Residue replacements in a minibinder against a cupin domain-containing protein

The target was a cupin domain-containing protein from Bacteroidota.

Target sequence: MKIIDEHTFEGKGYHPFLITDRWQVAYLNYAEAESLEQIEKLDIHHQTDEVFILLQGKAALIGASVTDQNITYDVVNMQPGIVYNIRREVWHKIAMQPGSQVLIIENNDTHLNDFEFFELTESQKSQLRECVTKIVSLTEN

Starting binder sequence: GLMTKEEMLEEAQSAIDYAEEYYKRLQEEIAEYESDPTDSKALFESKAGNLSRLTAEELLLAKKILEKVENGEAMSSPGLEFPP

Structure prediction before any mutation:
């Protein structure tokens, strides 16, 4: 019996590949839906914190404060070797460069019931794109 | 952009293939554990639990995709429907 258990995943998009009885590990491998231009909504989780780690390429991690149709964005240009934690109850999104990969750790059941979406208006999407492009270029190399 | 019907069917087939591989590995772990009296029960249960959960997740993903295709609905990204 092998004692060290090895895990990975090769497919595109968000995909858990290690699901324990407490937490899960997923890759988010770039697909077109993760591009800045395709972002139409923010995500929130009410029960889990969500850890993001950049493994390859470039990505912008976006936090948001949403009050009565007013949004304030906090955008981080992700750096290798930094652990980013999006706390529960924080509106967020990620925008990724083609070919990039992010590792995600969260509760083992987030995908079942622990999510809600905020649909962005055209003005709110334009503001988001402006905030991100000031911080990082996510175009193809 | 929205995935085409063909892209969605490819994604569903990919999920089914992953589920089959995870299930095959689960059967191999069961057989190995049953054949070696010195193997750790706790380690086996951890490995088998993970493989069982992954099998179930891939089958659920495939089922959701196929239901969308049947209903004429489209997906915006591969993998699980909710982005993180």
């Amino acid at each position: 019996m092998k004692i060290i258990d090895e895990h990975t995943f090769e497919g595109k998009g968000y995909h858990p590949f290690l699901i324990t009885d407490r937490w899960q590990v997923a890759y988010l491998n770039y697909a077109e839906a993760e591009s800045l231009e395709q972002i139409e909504k923010l995500d929130i989780h009410h029960q889990t914190d969500e850890v993001f780690i950049l493994l390859q390429g470039k990505a912008a991690l976006i936090g948001a404060s949403v009050t009565d149709q007013n949004i304030t964005y906090d955008v981080v240009n992700m750096q290798p070797g930094i652990v980013y934690n999006i706390r529960r109850e924080v509106w967020h999104k990620i925008a990724m460069q083609p070919g990039s990969q992010v590792l995600i750790i969260e509760n083992n059941d987030t995908h079942l019931n622990d999510f809600e979406f905020f649909e962005l208006t055209e003005s709110q999407k334009s503001q988001l794109r402006e905030c991100v492009t000031k911080i990082v270029s996510l175009t193809e190399n | 952009g929205l995935m085409t019907k063909e892209e969605m069917l490819e994604e569903a087939q990919s999920a089914i293939d992953y589920a089959e591989e995870y299930y095959k590995r689960l059967q191999e772990e069961i057989a190995e554990y049953e054949s070696d009296p010195t193997d750790s029960k706790a380690l086996f249960e951890s490995k088998a639990g993970n493989l069982s959960r992954l099998t179930a997740e891939e089958l659920l993903l495939a089922k959701k995709i196929l239901e969308k295709v049947e209903n004429g609905e489209a997906m915006s990204s591969p993998g699980l429907e909710f982005p993180p």

All structures and binding outcomes described here were computed predictions, not measurements.

1. When E58->F and P84->I were applied together, binding was predicted to weaken. In the starting binder, E58 on helix 2 hydrogen-bonded to target H15, and the C-terminal P84 rested against target Y14 and I104. The mutant could not be placed reliably, and neither replacement could be blamed individually.

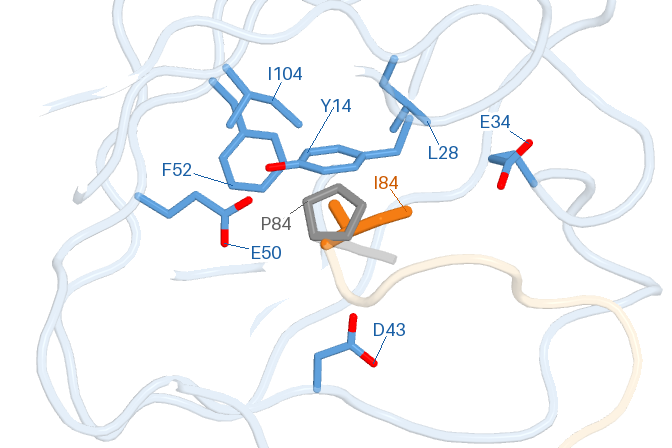
P84->I near target Y14, L28 and I104, with the old side chain in gray, the new one in orange and target residues in blue. These views use one predicted model apiece and draw its polar contacts as dashes; some don't hold up in repeat predictions, and the text doesn't count them.

2. Predicted binding under L54->F was severely impaired. Binder L54, on helix 2, had packed against target F17 and I19. The mutant had no dependable pose, but the result suggested that this hydrophobic site could not accommodate a bulkier, rigid ring.

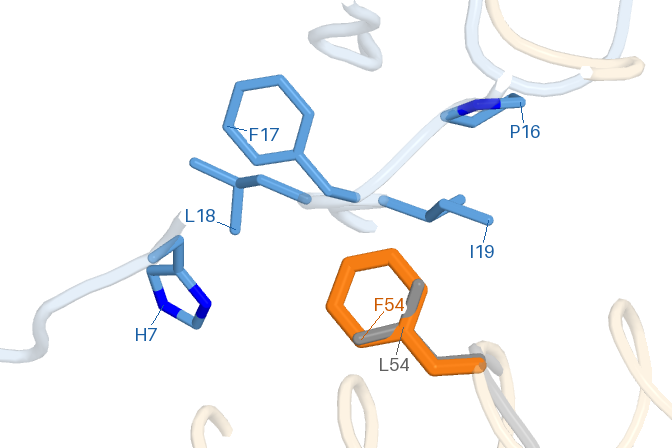
L54->F laid onto the earlier design's pose, near target P16, F17 and I19.

3. With P84->H, the modelled complex seemed about as tightly bound. The histidine kept the contact with target Y14, exchanged I104 for L28, and hydrogen-bonded to target E34 and, through its backbone, D43 and H92. Binder L80 lost its hold on target Y14, possibly offsetting these gains. The starting design was retained.

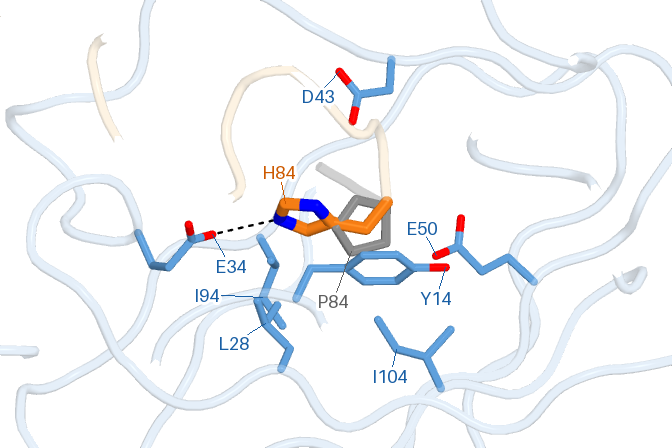
P84->H among target Y14, L28, E34 and D43.

4. When introduced together, D39->A and F82->M greatly impaired predicted binding. Binder loop residue D39 had touched target M1, while F82 in the tail had lain against target Y14, T110, H111 and F115. Removing that well-surrounded ring was a plausible cause, but the replacements were not separated and the mutant's placement was uncertain.

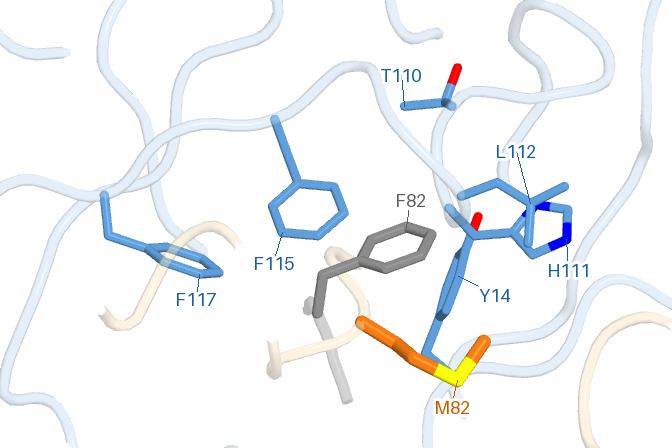
F82->M near target Y14, T110, H111 and F115.

5. According to the prediction, the mutant carrying Y18->S and P84->Y bound much like the starting design. Serine on helix 1 gave up the packing against target F9. The terminal tyrosine added target L28 and I94 to proline's partners and hydrogen-bonded to E34, with backbone bonds to H45 and H92. Gains and losses may have cancelled.

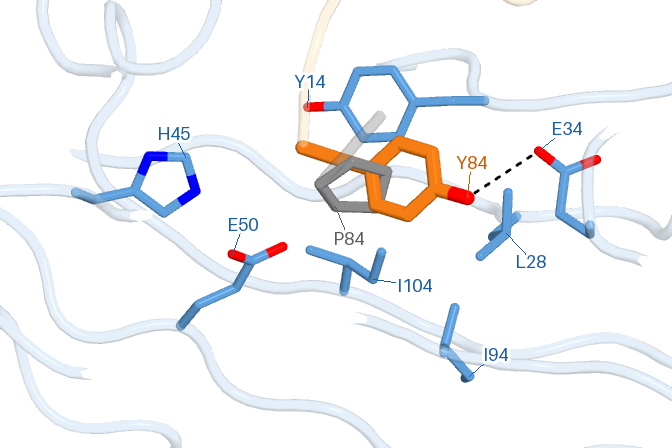
P84->Y among target Y14, L28, E34, I94 and I104.

6. Modelling P78->I suggested poorer binding. Binder P78, in the tail, had rested on target K12 and A31. No reliable pose emerged to explain the decline, although proline's restricted backbone may have helped to orient the tail.

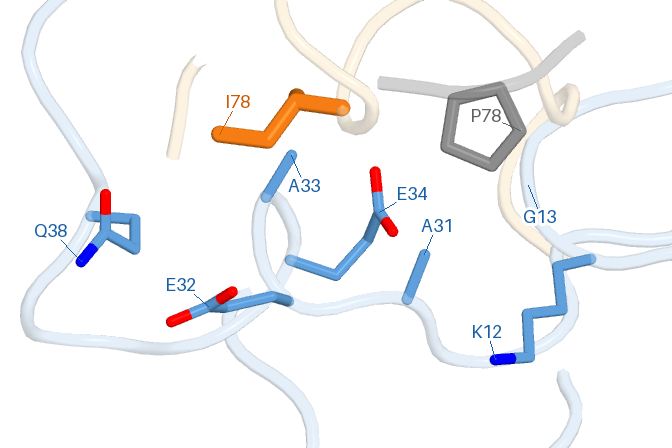
P78->I laid onto the earlier design's pose, near target K12 and A31.

7. When L80->R was applied, binding was predicted to weaken sharply. Binder L80 had packed against target Y14, P16 and H111 and shared a backbone hydrogen bond with Y14. A long, positively charged side chain presumably suited these surroundings poorly, though the mutant's pose was unresolved. The starting binder remained the best design so far.

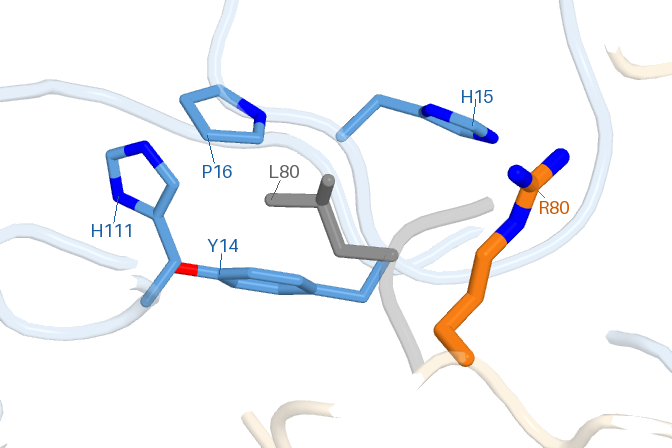
L80->R near target Y14, P16 and H111.

8. Predicted binding under E57->Y was greatly improved. The glutamate on helix 2 had contacted target I19 and hydrogen-bonded to H111. Tyrosine lost that bond but packed against both residues and also target P16, suggesting that a broad ring covered this largely nonpolar patch better than a carboxylate. The binder shifted, giving up contacts with target M1, K2 and A31. This mutant became the best design so far.

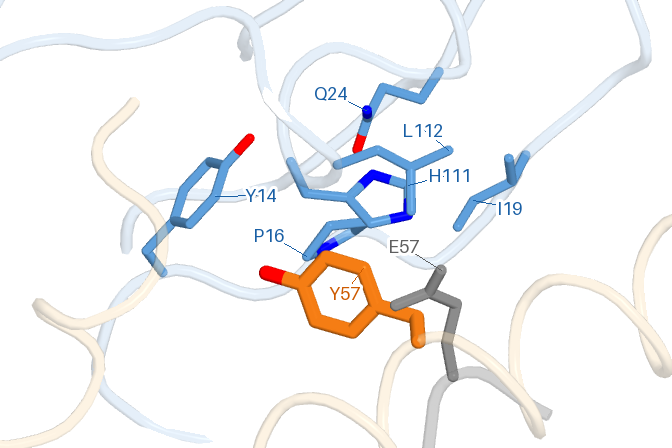
E57->Y beside target P16, I19 and H111.

9. With N50->S and P84->F, the modelled complex seemed as tightly bound as the best design so far. Serine on helix 2 preserved the hydrogen bond to the backbone of target I19 but lost the packing on L18. Phenylalanine reached beyond target Y14 to the hydrophobic L28, I94 and I104. The pair brought no net benefit and was not kept.

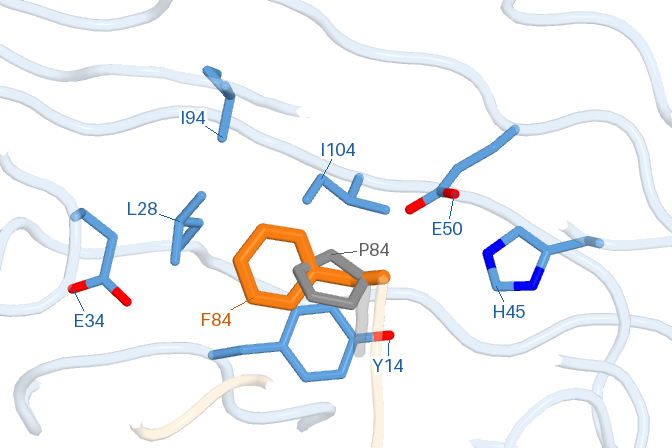
P84->F among target Y14, L28, I94 and I104.

10. When introduced together, E58->Y and L80->D improved predicted binding. In the shifted pose, binder E58 had only grazed target H15, and binder L80 had only grazed target F117. Tyrosine now hydrogen-bonded to target H15 and the P16 backbone, while aspartate formed a salt bridge with target K41. Either could have supplied the gain, as each turned a marginal contact into a specific polar one. Both were carried forward.

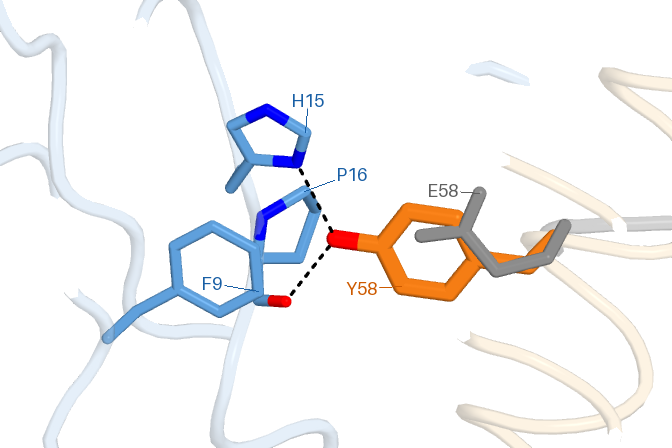
E58->Y near target F9, H15 and P16.

11. According to the prediction, the P83->N mutant bound less well than the best design so far. This tail proline had sat against target F115 and F117, whereas asparagine merely brushed target H45. The aromatic pair probably favored a nonpolar ring over an amide, and the tail may also have lost useful rigidity.

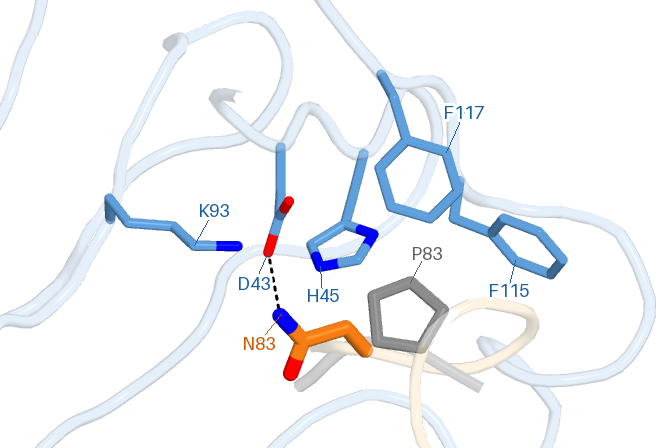
P83->N near target H45, F115 and F117.

12. Modelling D39->I suggested essentially unchanged binding. The aspartate's contact with target M1 disappeared, as did that of binder L43, implying that packing on the target's first residue contributed little. The replacement was not kept.

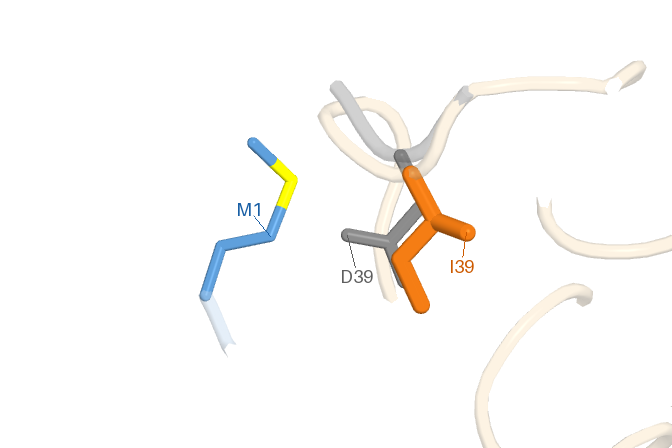
D39->I near target M1.

13. When Y57->V and P83->W were applied together, binding was predicted to weaken. Valine still touched target I19 and H111 but no longer reached P16. Tryptophan left target F115 and F117 for Y14, P16 and H111, and binder P84 lost its contact with target Y14. Reduced coverage by helix 2, the rearranged tail, or both could have been responsible.

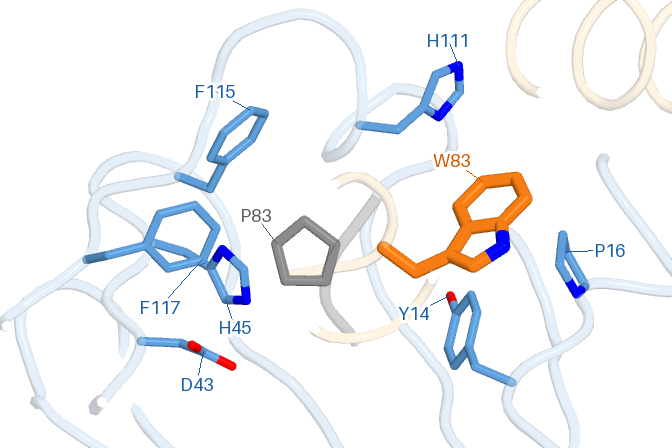
P83->W with target Y14, P16, H111, F115 and F117.

14. Predicted binding under E29->A was preserved. Neither glutamate nor alanine at this helix 1 position made a lasting contact with the target, consistent with a site outside the interface. The glutamate was retained.

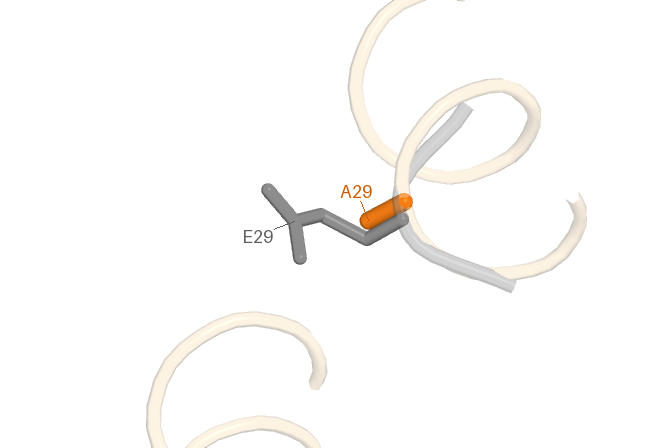
E29->A, with no target residue close enough to be drawn.

15. With D39->I and S76->T, the modelled complex seemed about as tightly bound. Binder positions 39 and 43 again lost touch with target M1. In the tail, serine had no stable partner and threonine only skimmed target K41, apparently too lightly to matter. Neither replacement was kept.

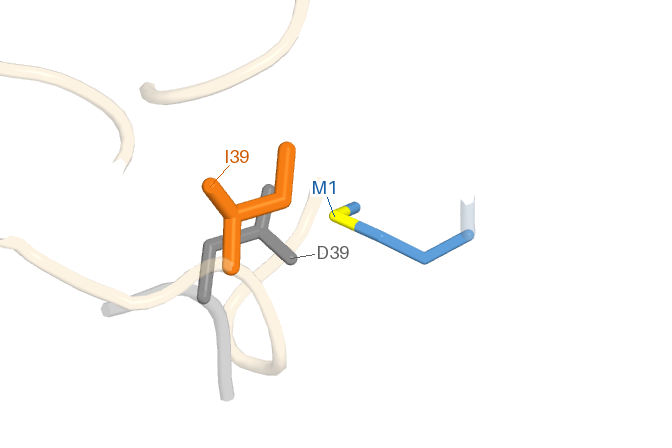
D39->I shown with target M1.

16. When introduced together, D39->W and L43->I had no appreciable effect on predicted binding. Tryptophan lay against target M1 as aspartate had, while isoleucine on helix 2 made only a glancing contact there. Elsewhere, binder Y22 gained a hydrogen bond to target H15 and binder K47 a salt bridge with target D5, while binder Y18 left target F9. The best design so far stood.

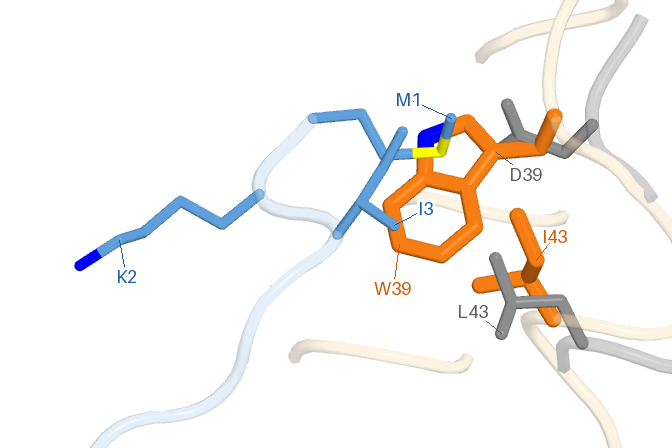
L43->I and D39->W near target M1, K2 and I3.

17. According to the prediction, the mutant carrying L9->R and P84->F bound much like the best design so far. Binder position 9, on helix 1, did not engage the target with either residue. Phenylalanine added packing on target L28 and I104, and its backbone bonded to target H92 in place of H45. A larger terminal residue again brought no evident advantage, and the pair was not kept.

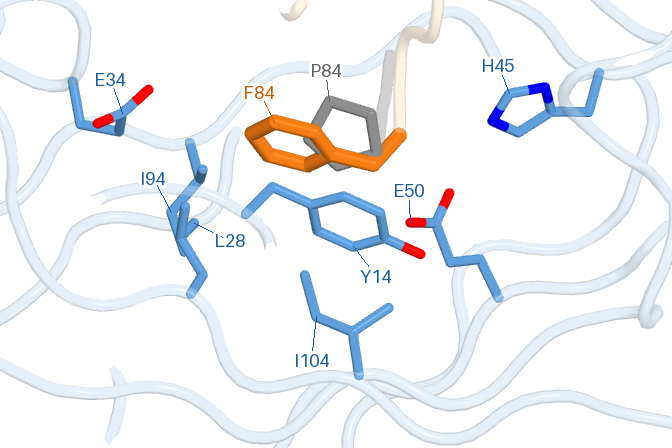
P84->F near target Y14, L28, H45 and I104.

18. Modelling D39->E suggested little change in binding. The longer side chain kept the negative charge, but neither it nor binder L43 stayed against target M1. This again marked that contact as dispensable, and the aspartate was retained.

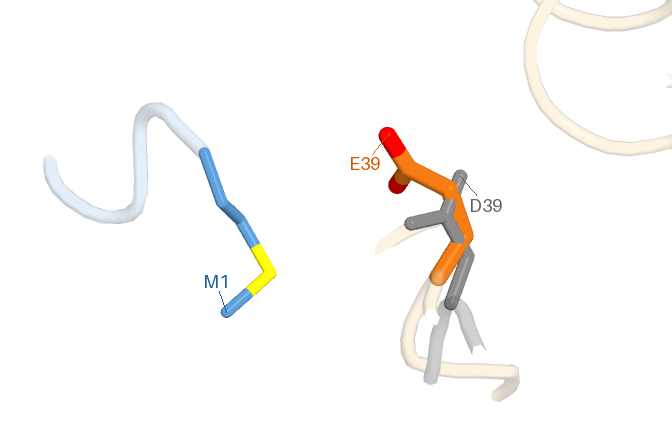
D39->E near target M1.

19. When N50->F and P83->Q were applied together, binding was predicted to weaken. Phenylalanine kept the packing on target L18 but lacked asparagine's hydrogen bond to the I19 backbone. Glutamine touched target D43 and F117 but lost F115. Either loss might have mattered, as the replacements were not tested separately.

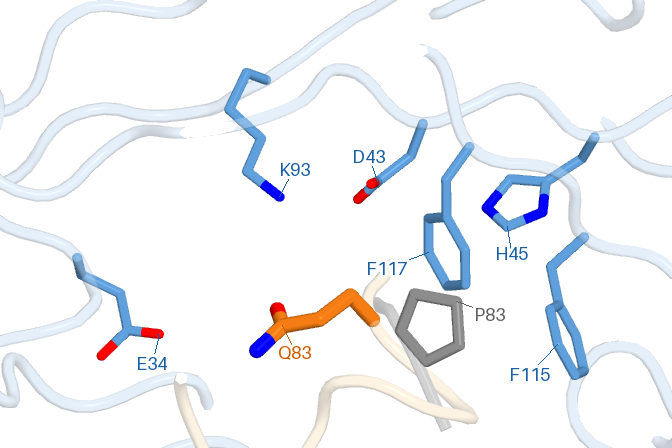
P83->Q near target D43, F115 and F117.

The best design overall was mutant 10, which carried E57->Y, E58->Y and L80->D. It was predicted to bind far better than the starting design, and its interface was modelled with confidence.

Final binder sequence: GLMTKEEMLEEAQSAIDYAEEYYKRLQEEIAEYESDPTDSKALFESKAGNLSRLTAYYLLLAKKILEKVENGEAMSSPGDEFPP

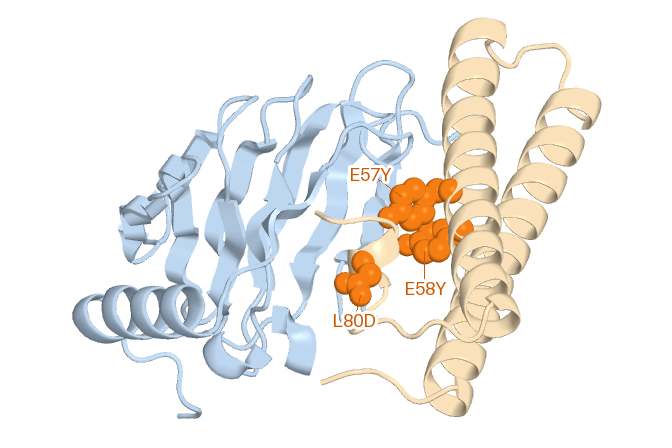
The final complex, with the target in pale blue, the binder in pale orange and the side chains that differ from the start as orange spheres.

The predictions favored a binder that held this target through helix 2 and the C-terminal tail. On the helix, the clearest preference was for tyrosine at position 57, covering target P16, I19 and H111, alongside leucine at 54 against target P16, F17 and I19. Binder N50 and R53 hydrogen-bonded to the target backbone around I19, and a small polar residue appeared sufficient at 50. Tyrosine at 58, bonding to target H15 and P16, and aspartate at 80, facing target K41, were favored as a pair. In the tail, the predictions supported keeping proline at 78, proline at 83 against target F115 and F117, and probably phenylalanine at 82.

The single replacements to avoid, by prediction, were phenylalanine at 54 and arginine at 80 and, less severely, isoleucine at 78 and asparagine at 83. Binder positions 29 and 39 tolerated change, and position 84 accepted aromatic side chains whose additional contacts did not translate into better predicted binding.